Client: Which surface of the target does this minibinder cover? The target is a DUF4180 domain-containing protein from Deinococcaceae.

Target sequence: MNHRIVQVGDQTYIEVTSSGTSLATEQDALDLIALSWEKGIPLLLLHRDVFTDAFFQLRSGVAGAVLQKFSNYNLKVAAIIPDRSSQHARFQELVGETSRGRTFAVFDARAAAEAWLLG

Starting binder sequence: SEESIRRLRFARRQVRDFVRNYADRLEEALRNGDGDIEELIKKFEKDVAEMARFLRRVIRSAQ

Co-folded model of the target and the binder:
Amino acid sequence: MNHRIVQVGDQTYIEVTSSGTSLATEQDALDLIALSWEKGIPLLLLHRDVFTDAFFQLRSGVAGAVLQKFSNYNLKVAAIIPDRSSQHARFQELVGETSRGRTFAVFDARAAAEAWLLG
Amino acid sequence: SEESIRRLRFARRQVRDFVRNYADRLEEALRNGDGDIEELIKKFEKDVAEMARFLRRVIRSAQ
């Protein structure tokens, strides 16, 4: 997965975009956690192309496992997924099914996601 | 080495919070009579091994 470090004032976060397969397994979540530890930054902003169809299949357990990993390692993660996408509604359901709303949130635009990560 | 100290302090906070999060999950499972206590312990053991690898990377880069 491709990434860059974004500085806003005195705060930083890791912005992640996909250039290939991403968040399809627990190992993919561990790779993001490893990146977080390497940079010393617990704030991640993920673009929609990071997520796969497998992630959204509730029967697969992938989404639950990934979100649990983020929570266990105390990451704060924002996803940018346009509200016109069926994935946006599915993310809202996933967050509502867990008590991890402070750990993971979905937004339709960068500005809202960034404000939540840094607020 | 200021960068190294900052990264080590980050790692220390993450380890502390990780243990707290798992302790909270175990307490909740005991309160609710959840039969998956053994599974939670197995997941904790697996996650500790992964966290140890993250920690080793941070320490190695600080040296």

Consultant: The binder's two helices lie across the target helix running from Glu26 to Lys39, the loop after it, and a neighbouring stretch from Lys69 to Asn74. All structures and binding effects here are computed, not measured. Each variant carries substitutions in the binder and is compared with the template, the best design so far.

Client: Imagine changing arginine 7 to tyrosine and asparagine 21 to leucine. How does affinity compare?

Consultant: Predicted affinity is far lower. In the template's first helix, Arg7 and Asn21 hydrogen-bond to the target backbone at Glu38 and Ser71. Leucine's side chain cannot form such bonds, and tyrosine has a different shape and no charge. The variant has no reliable pose, so the cause is uncertain.

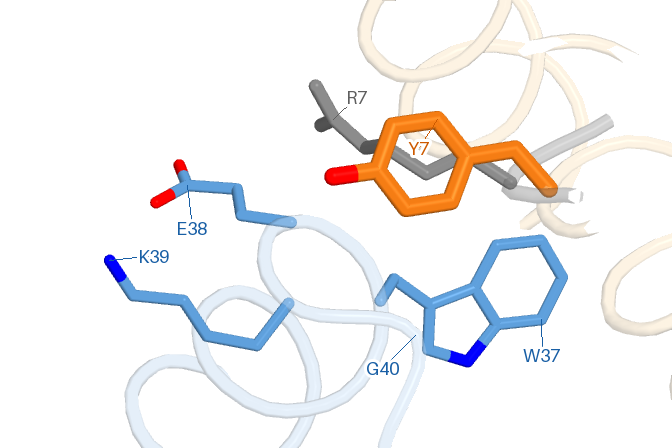
Arginine 7 to tyrosine near target Glu38 and Lys39, with the old side chain gray, the new one orange and target residues blue. Dashes in these pictures mark polar contacts in a single prediction; the text goes by what most predictions agree on, which may be fewer bonds.

Client: With arginine 7 to glutamate and phenylalanine 10 to methionine, does binding go down?

Consultant: Yes, the prediction drops steeply, and no convincing complex emerges. Phe10 normally rests against the target's Ser36, Trp37, Gly40, Ile41 and Pro42. Methionine may fill that patch poorly, while glutamate puts negative charge near the target's Glu38. Either could be responsible.

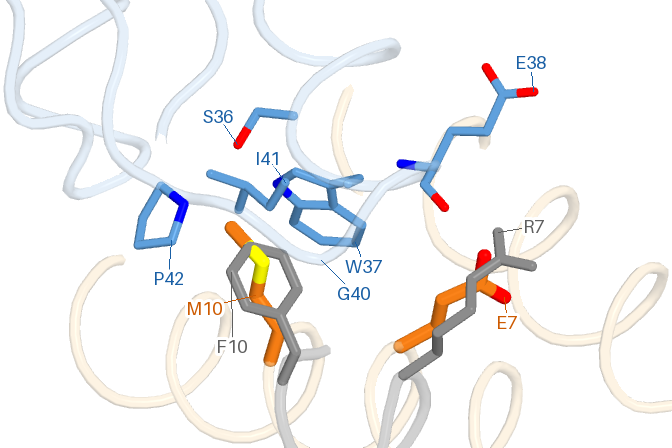
Arginine 7 to glutamate and phenylalanine 10 to methionine beside target Trp37, Glu38 and Pro42.

Client: What's the verdict on phenylalanine 10 to proline with arginine 20 to tryptophan?

Consultant: Very unfavourable for predicted binding. Arg20 only grazes the target's Asn74, whereas Phe10 is well packed. Proline removes the aromatic ring and tends to disrupt helices, making it the likelier culprit, though the variant cannot be placed reliably.

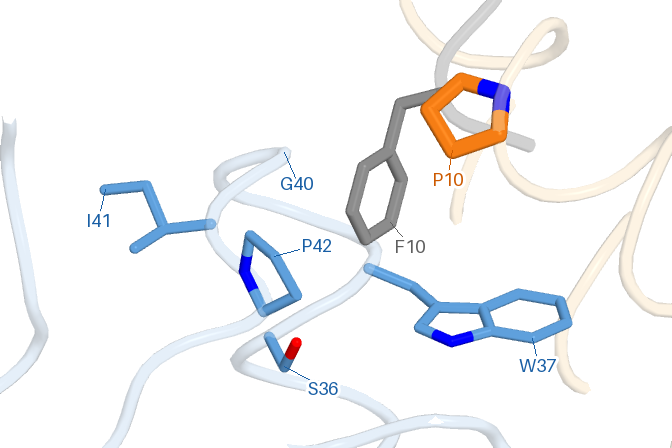
Phenylalanine 10 to proline near target Trp37, Ile41 and Pro42.

Client: Is binding gained or reduced with phenylalanine 10 to valine and phenylalanine 18 to aspartate?

Consultant: Greatly reduced, by prediction, again without a trustworthy pose. Valine probably covers too little of the patch under Phe10, and aspartate puts a charge where Phe18 lies against the target's Asn72 and Tyr73.

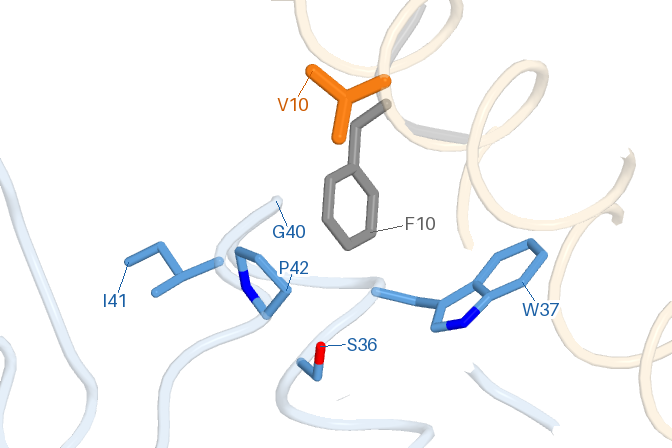
Phenylalanine 10 to valine, laid onto the template's pose, near target Trp37, Ile41 and Pro42.

Client: How does affinity compare after aspartate 17 to tyrosine and aspartate 47 to phenylalanine?

Consultant: It is predicted to be lower. Tyr17 trades a hydrogen bond with the target's Asn74 for one to the Ser71 backbone, and leans on Asn72 and Asn74. On the binder's second helix, Phe47 makes no lasting contact, giving up a salt bridge to the target's Lys69 and hydrogen bonds with Asn72 and Tyr73. The pose shifts, and the binder's Phe18 loses its packing. The new contacts apparently do not repay these losses.

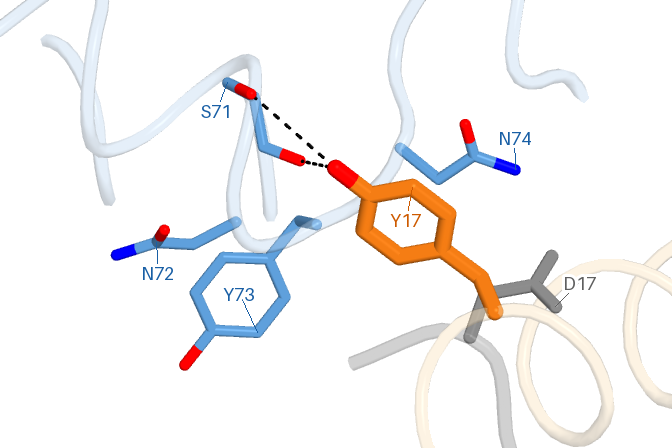
Aspartate 17 to tyrosine beside target Ser71, Asn72 and Asn74.

Client: Does arginine 7 to lysine make binding go down?

Consultant: No, predicted binding rises sharply, and this becomes the template. Lys7 keeps the positive charge and the bond to the target's Glu38 backbone, and also lies against Lys39. Elsewhere, the binder's Arg57 and Ser61 pick up the target's Ala34 and Glu38, while a few first-helix contacts lapse. The slimmer side chain may let the binder settle better.

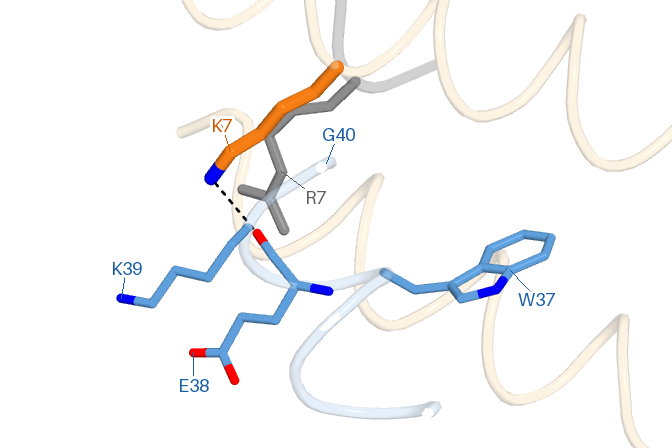
Arginine 7 to lysine beside target Glu38 and Lys39.

Client: What's the verdict on glutamate 50 to aspartate with methionine 51 to valine?

Consultant: Unfavourable, with weaker binding expected. Val51 retains methionine's contacts with the target's Trp37 and Tyr73. Asp50 still touches the target's Leu30, but loses glutamate's salt bridge to Lys69 and hydrogen bond to Tyr73. That suggests aspartate is too short, although the substitutions are not separated here.

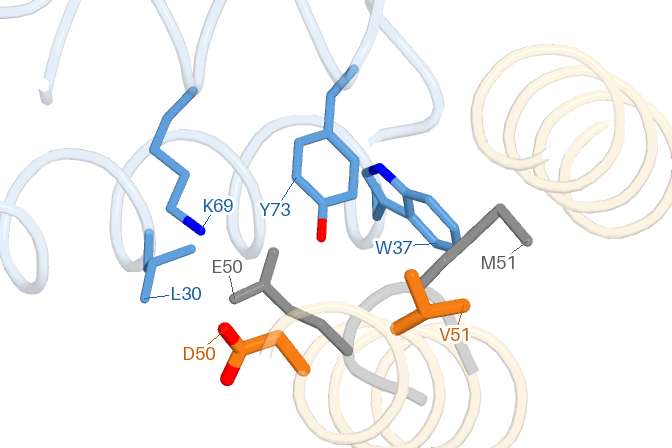
Glutamate 50 to aspartate and methionine 51 to valine among target Leu30, Trp37, Lys69 and Tyr73.

Client: Is binding gained or reduced with phenylalanine 18 to threonine and phenylalanine 54 to aspartate?

Consultant: Heavily reduced in the prediction, with no dependable pose. Phe18 contacts the target's Tyr73, and Phe54 sits among its Leu30, Ile33, Ala34, Trp37 and Tyr73. Burying aspartate in such greasy surroundings should be costly, and threonine removes another ring.

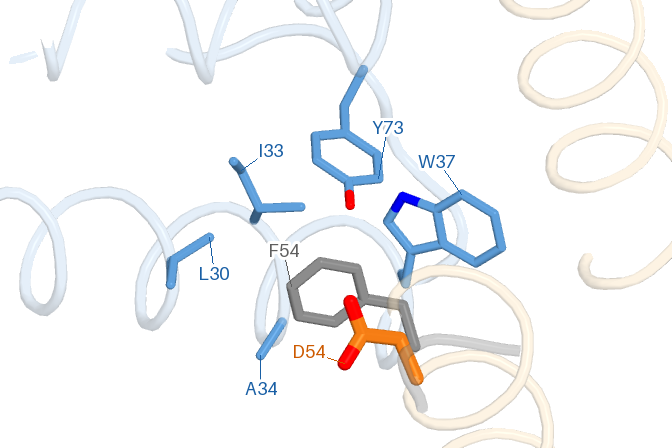
Phenylalanine 54 to aspartate, laid onto the template's pose, among target Leu30, Ile33, Ala34, Trp37 and Tyr73.

Client: Suppose the only difference is arginine 53 to tyrosine. How does affinity compare?

Consultant: Computed affinity is lower. Neither side chain holds a contact with the target from this second-helix position, so the contacts offer no explanation.

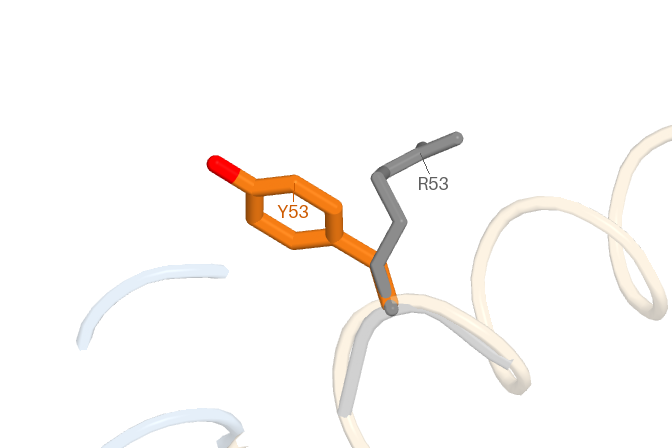
Arginine 53 to tyrosine, with no target residue close enough to draw.

Client: After asparagine 21 to arginine, does binding go down?

Consultant: No, the prediction stays about level, and the template stands. Asn21 hydrogen-bonds to the target's Asn74, whereas Arg21 lies along Asn72 and bonds to its backbone. The binder's Asp17 regains its bond to Asn74, but Phe18 leaves the target's Tyr73. It looks like an even trade.

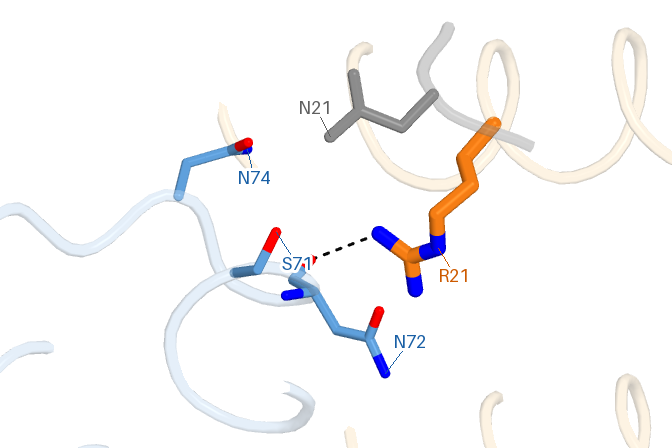
Asparagine 21 to arginine near target Ser71, Asn72 and Asn74.

Client: What's the verdict on lysine 42 to arginine?

Consultant: Unfavourable for modelled binding. Neither residue engages the target from this second-helix position. Some contacts appear elsewhere, including hydrogen bonds to the target's Asn72, so the decline is unexplained.

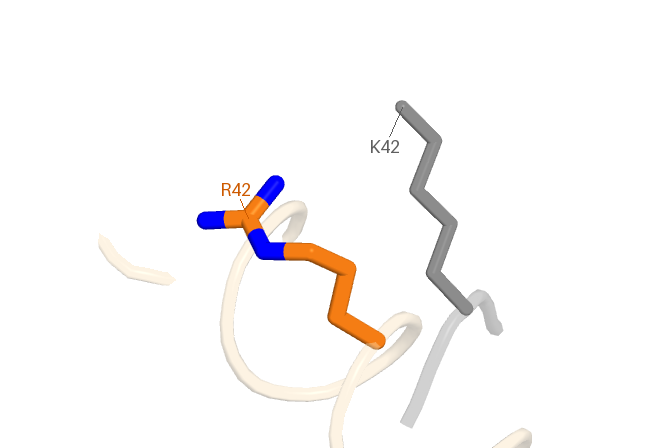
Lysine 42 to arginine, with no target residue near enough to show.

Client: Is binding gained or reduced with methionine 51 to valine and arginine 53 to tyrosine together?

Consultant: Gained, according to the prediction, and both substitutions enter the template. Val51 keeps the contacts with the target's Trp37 and Tyr73, while Tyr53 now hydrogen-bonds to its Asp31 and rests on Ala34. The binder's Val15 reaches Trp37 and its Lys46 pairs with the target's Glu26, although its Lys7, Gln14 and Asn21 lose hydrogen bonds. Each substitution fared worse in its earlier setting. Perhaps the smaller valine lets the helix sit where tyrosine can reach.

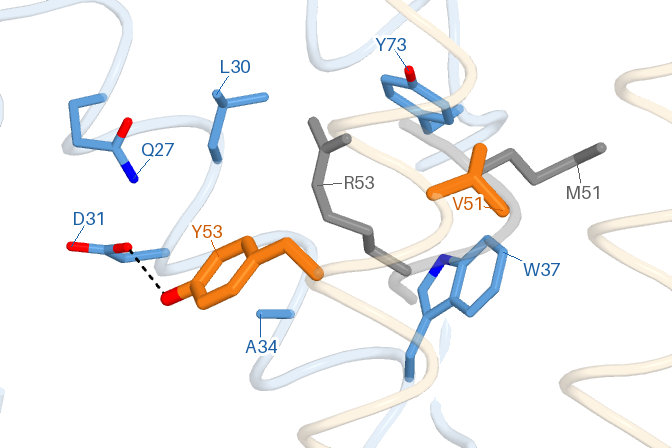
Methionine 51 to valine and arginine 53 to tyrosine near target Asp31, Ala34, Trp37 and Tyr73.

Client: Imagine glutamine 14 to isoleucine with glutamate 50 to leucine. How does affinity compare?

Consultant: Predicted affinity is much lower, and the pose is unresolved. Gln14 lies against the target's Trp37, and branched isoleucine may fit differently. Leucine can supply neither Glu50's salt bridge to the target's Lys69 nor its hydrogen bond to Tyr73. That echoes the aspartate variant, though neither isolates position 50.

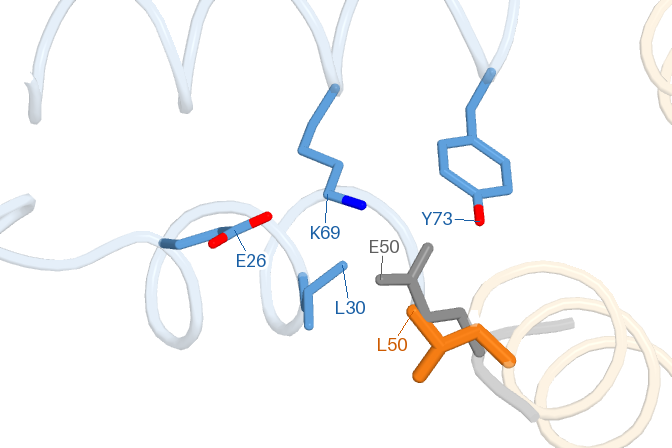
Glutamate 50 to leucine near target Glu26, Leu30, Lys69 and Tyr73.

Client: With alanine 11 to isoleucine and phenylalanine 54 to methionine, does binding go down?

Consultant: Yes, a large fall is predicted. Ile11 presses on the target's Trp37, which alanine only brushes, and the binder's Val15 loses touch with that ring. Met54 keeps most of phenylalanine's partners but misses the target's Leu30, and Tyr53 comes off the target's Ala34. Crowding at one position and poor filling at the other may both contribute.

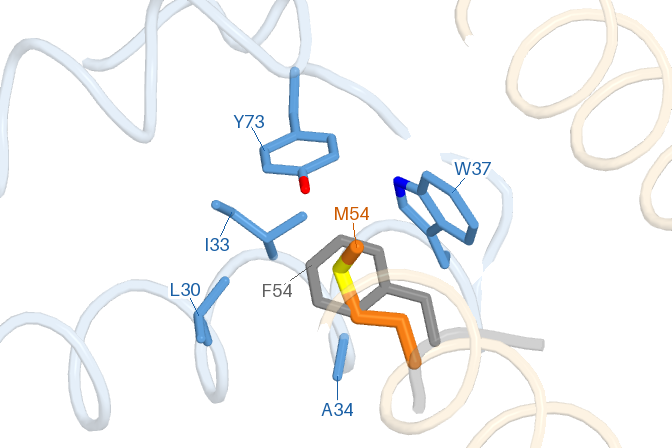
Phenylalanine 54 to methionine among target Leu30, Ile33, Ala34, Trp37 and Tyr73.

Client: What's the verdict on aspartate 47 to valine with arginine 57 to lysine?

Consultant: Unfavourable, with weaker predicted binding. Val47 touches the target's Tyr73 but forfeits the salt bridge to Lys69. Arg57 lies on the target's Ala34 and pairs with Glu38, while the shorter lysine hardly reaches either. The lost charge pairs are a plausible cause.

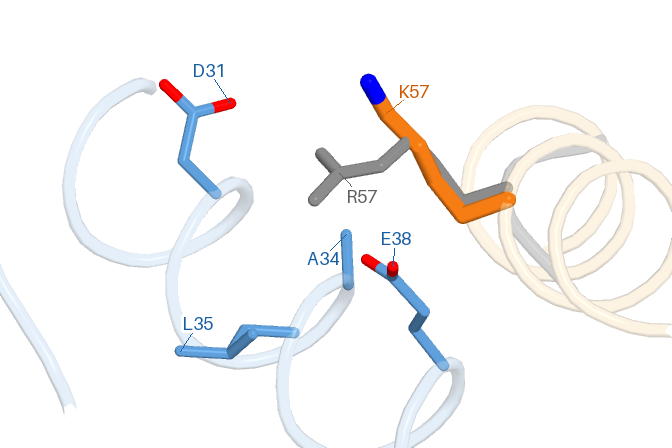
Arginine 57 to lysine near target Ala34 and Glu38.

Client: Is binding gained or reduced with lysine 46 to glutamate and isoleucine 59 to leucine?

Consultant: Neither; the prediction is roughly unchanged, so the template stays. Lys46 pairs with the target's Glu26 but also sits near its Lys69. Glu46 engages neither, so losing the attraction and the repulsion may cancel out. Position 59 stays clear of the target with either residue.

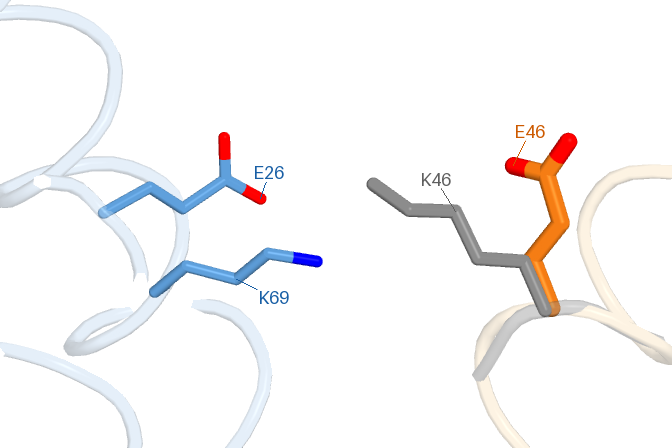
Lysine 46 to glutamate near target Glu26 and Lys69.

Client: How does affinity compare with lysine 46 to glutamate and phenylalanine 54 to methionine?

Consultant: It is expected to be lower. Glu46 again makes no stable contact, Met54 again misses the target's Leu30, and Tyr53 slips off the target's Ala34. A new salt bridge from Arg57 to the target's Asp31 does not appear to compensate. Since Glu46 is tolerated in the previous variant, methionine is the likelier cause.

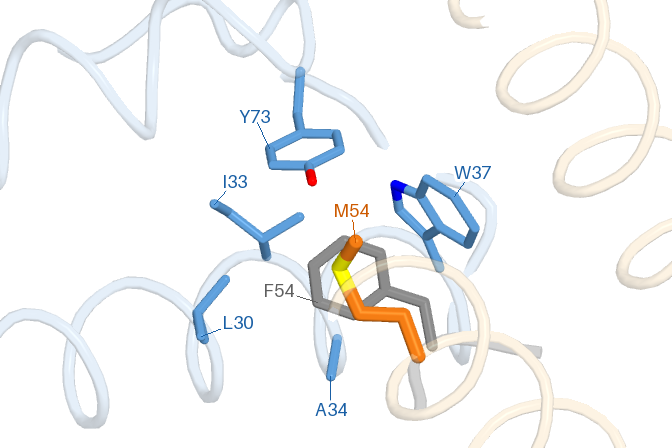
Phenylalanine 54 to methionine beside target Leu30, Ala34 and Trp37.

Client: After aspartate 17 to lysine and asparagine 21 to arginine, does binding go down?

Consultant: No, predicted binding goes up, and both are kept. In this template, neither Asp17 nor Asn21 holds on to the target. Arg21 lies along the target's Asn72 and bonds to its backbone, Lys17 just grazes Asn74, and the binder's Gln14 gains a hydrogen bond to Asn74. Arginine may help now because there is no asparagine bond to surrender, but lysine could share the credit.

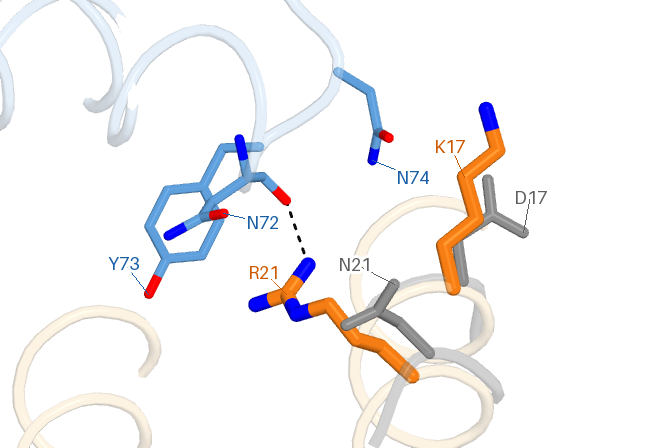
Aspartate 17 to lysine and asparagine 21 to arginine beside target Asn72, Tyr73 and Asn74.

Client: Which design is best overall?

Consultant: That one, which carries Lys7, Lys17, Arg21, Val51 and Tyr53. It has a confidently modelled interface and is predicted to bind far better than the starting design.

Final binder sequence: SEESIRKLRFARRQVRKFVRRYADRLEEALRNGDGDIEELIKKFEKDVAEVAYFLRRVIRSAQ

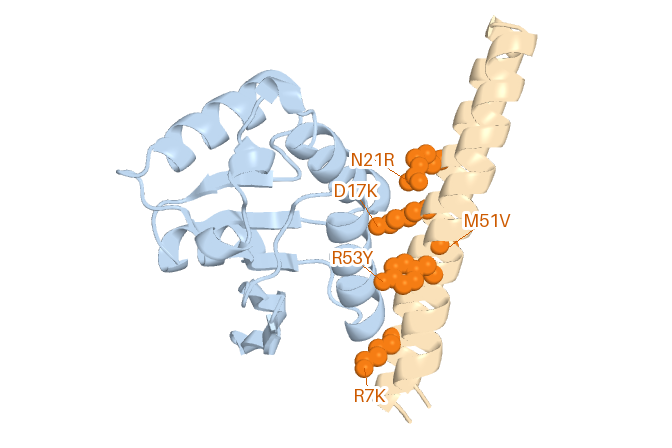
The final complex, with the target pale blue, the binder pale orange and side chains that differ from the start as orange spheres.

Client: So what does this target want from a binder?

Consultant: The predictions favor a hydrophobic centre around the target's Trp37 and Tyr73. Phenylalanines at binder positions 10 and 54 cover it broadly, supported by Ala11, Val15, Val51, Leu55 and Val58.

Around it, they favor polar side chains with enough reach: Asp47 and Glu50 for the target's Lys69, Arg57 for its Glu38, Gln14 for its Asn74 and Arg21 for its Asn72. Lysine at binder position 7 is the clearest single gain. Tyr53, facing the target's Asp31, is favored alongside Val51 but not on its own.

They argue against shrinking or charging those phenylalanine positions, putting proline in the first helix, and shortening the charged partners or making them hydrophobic, although most of that evidence comes from paired substitutions.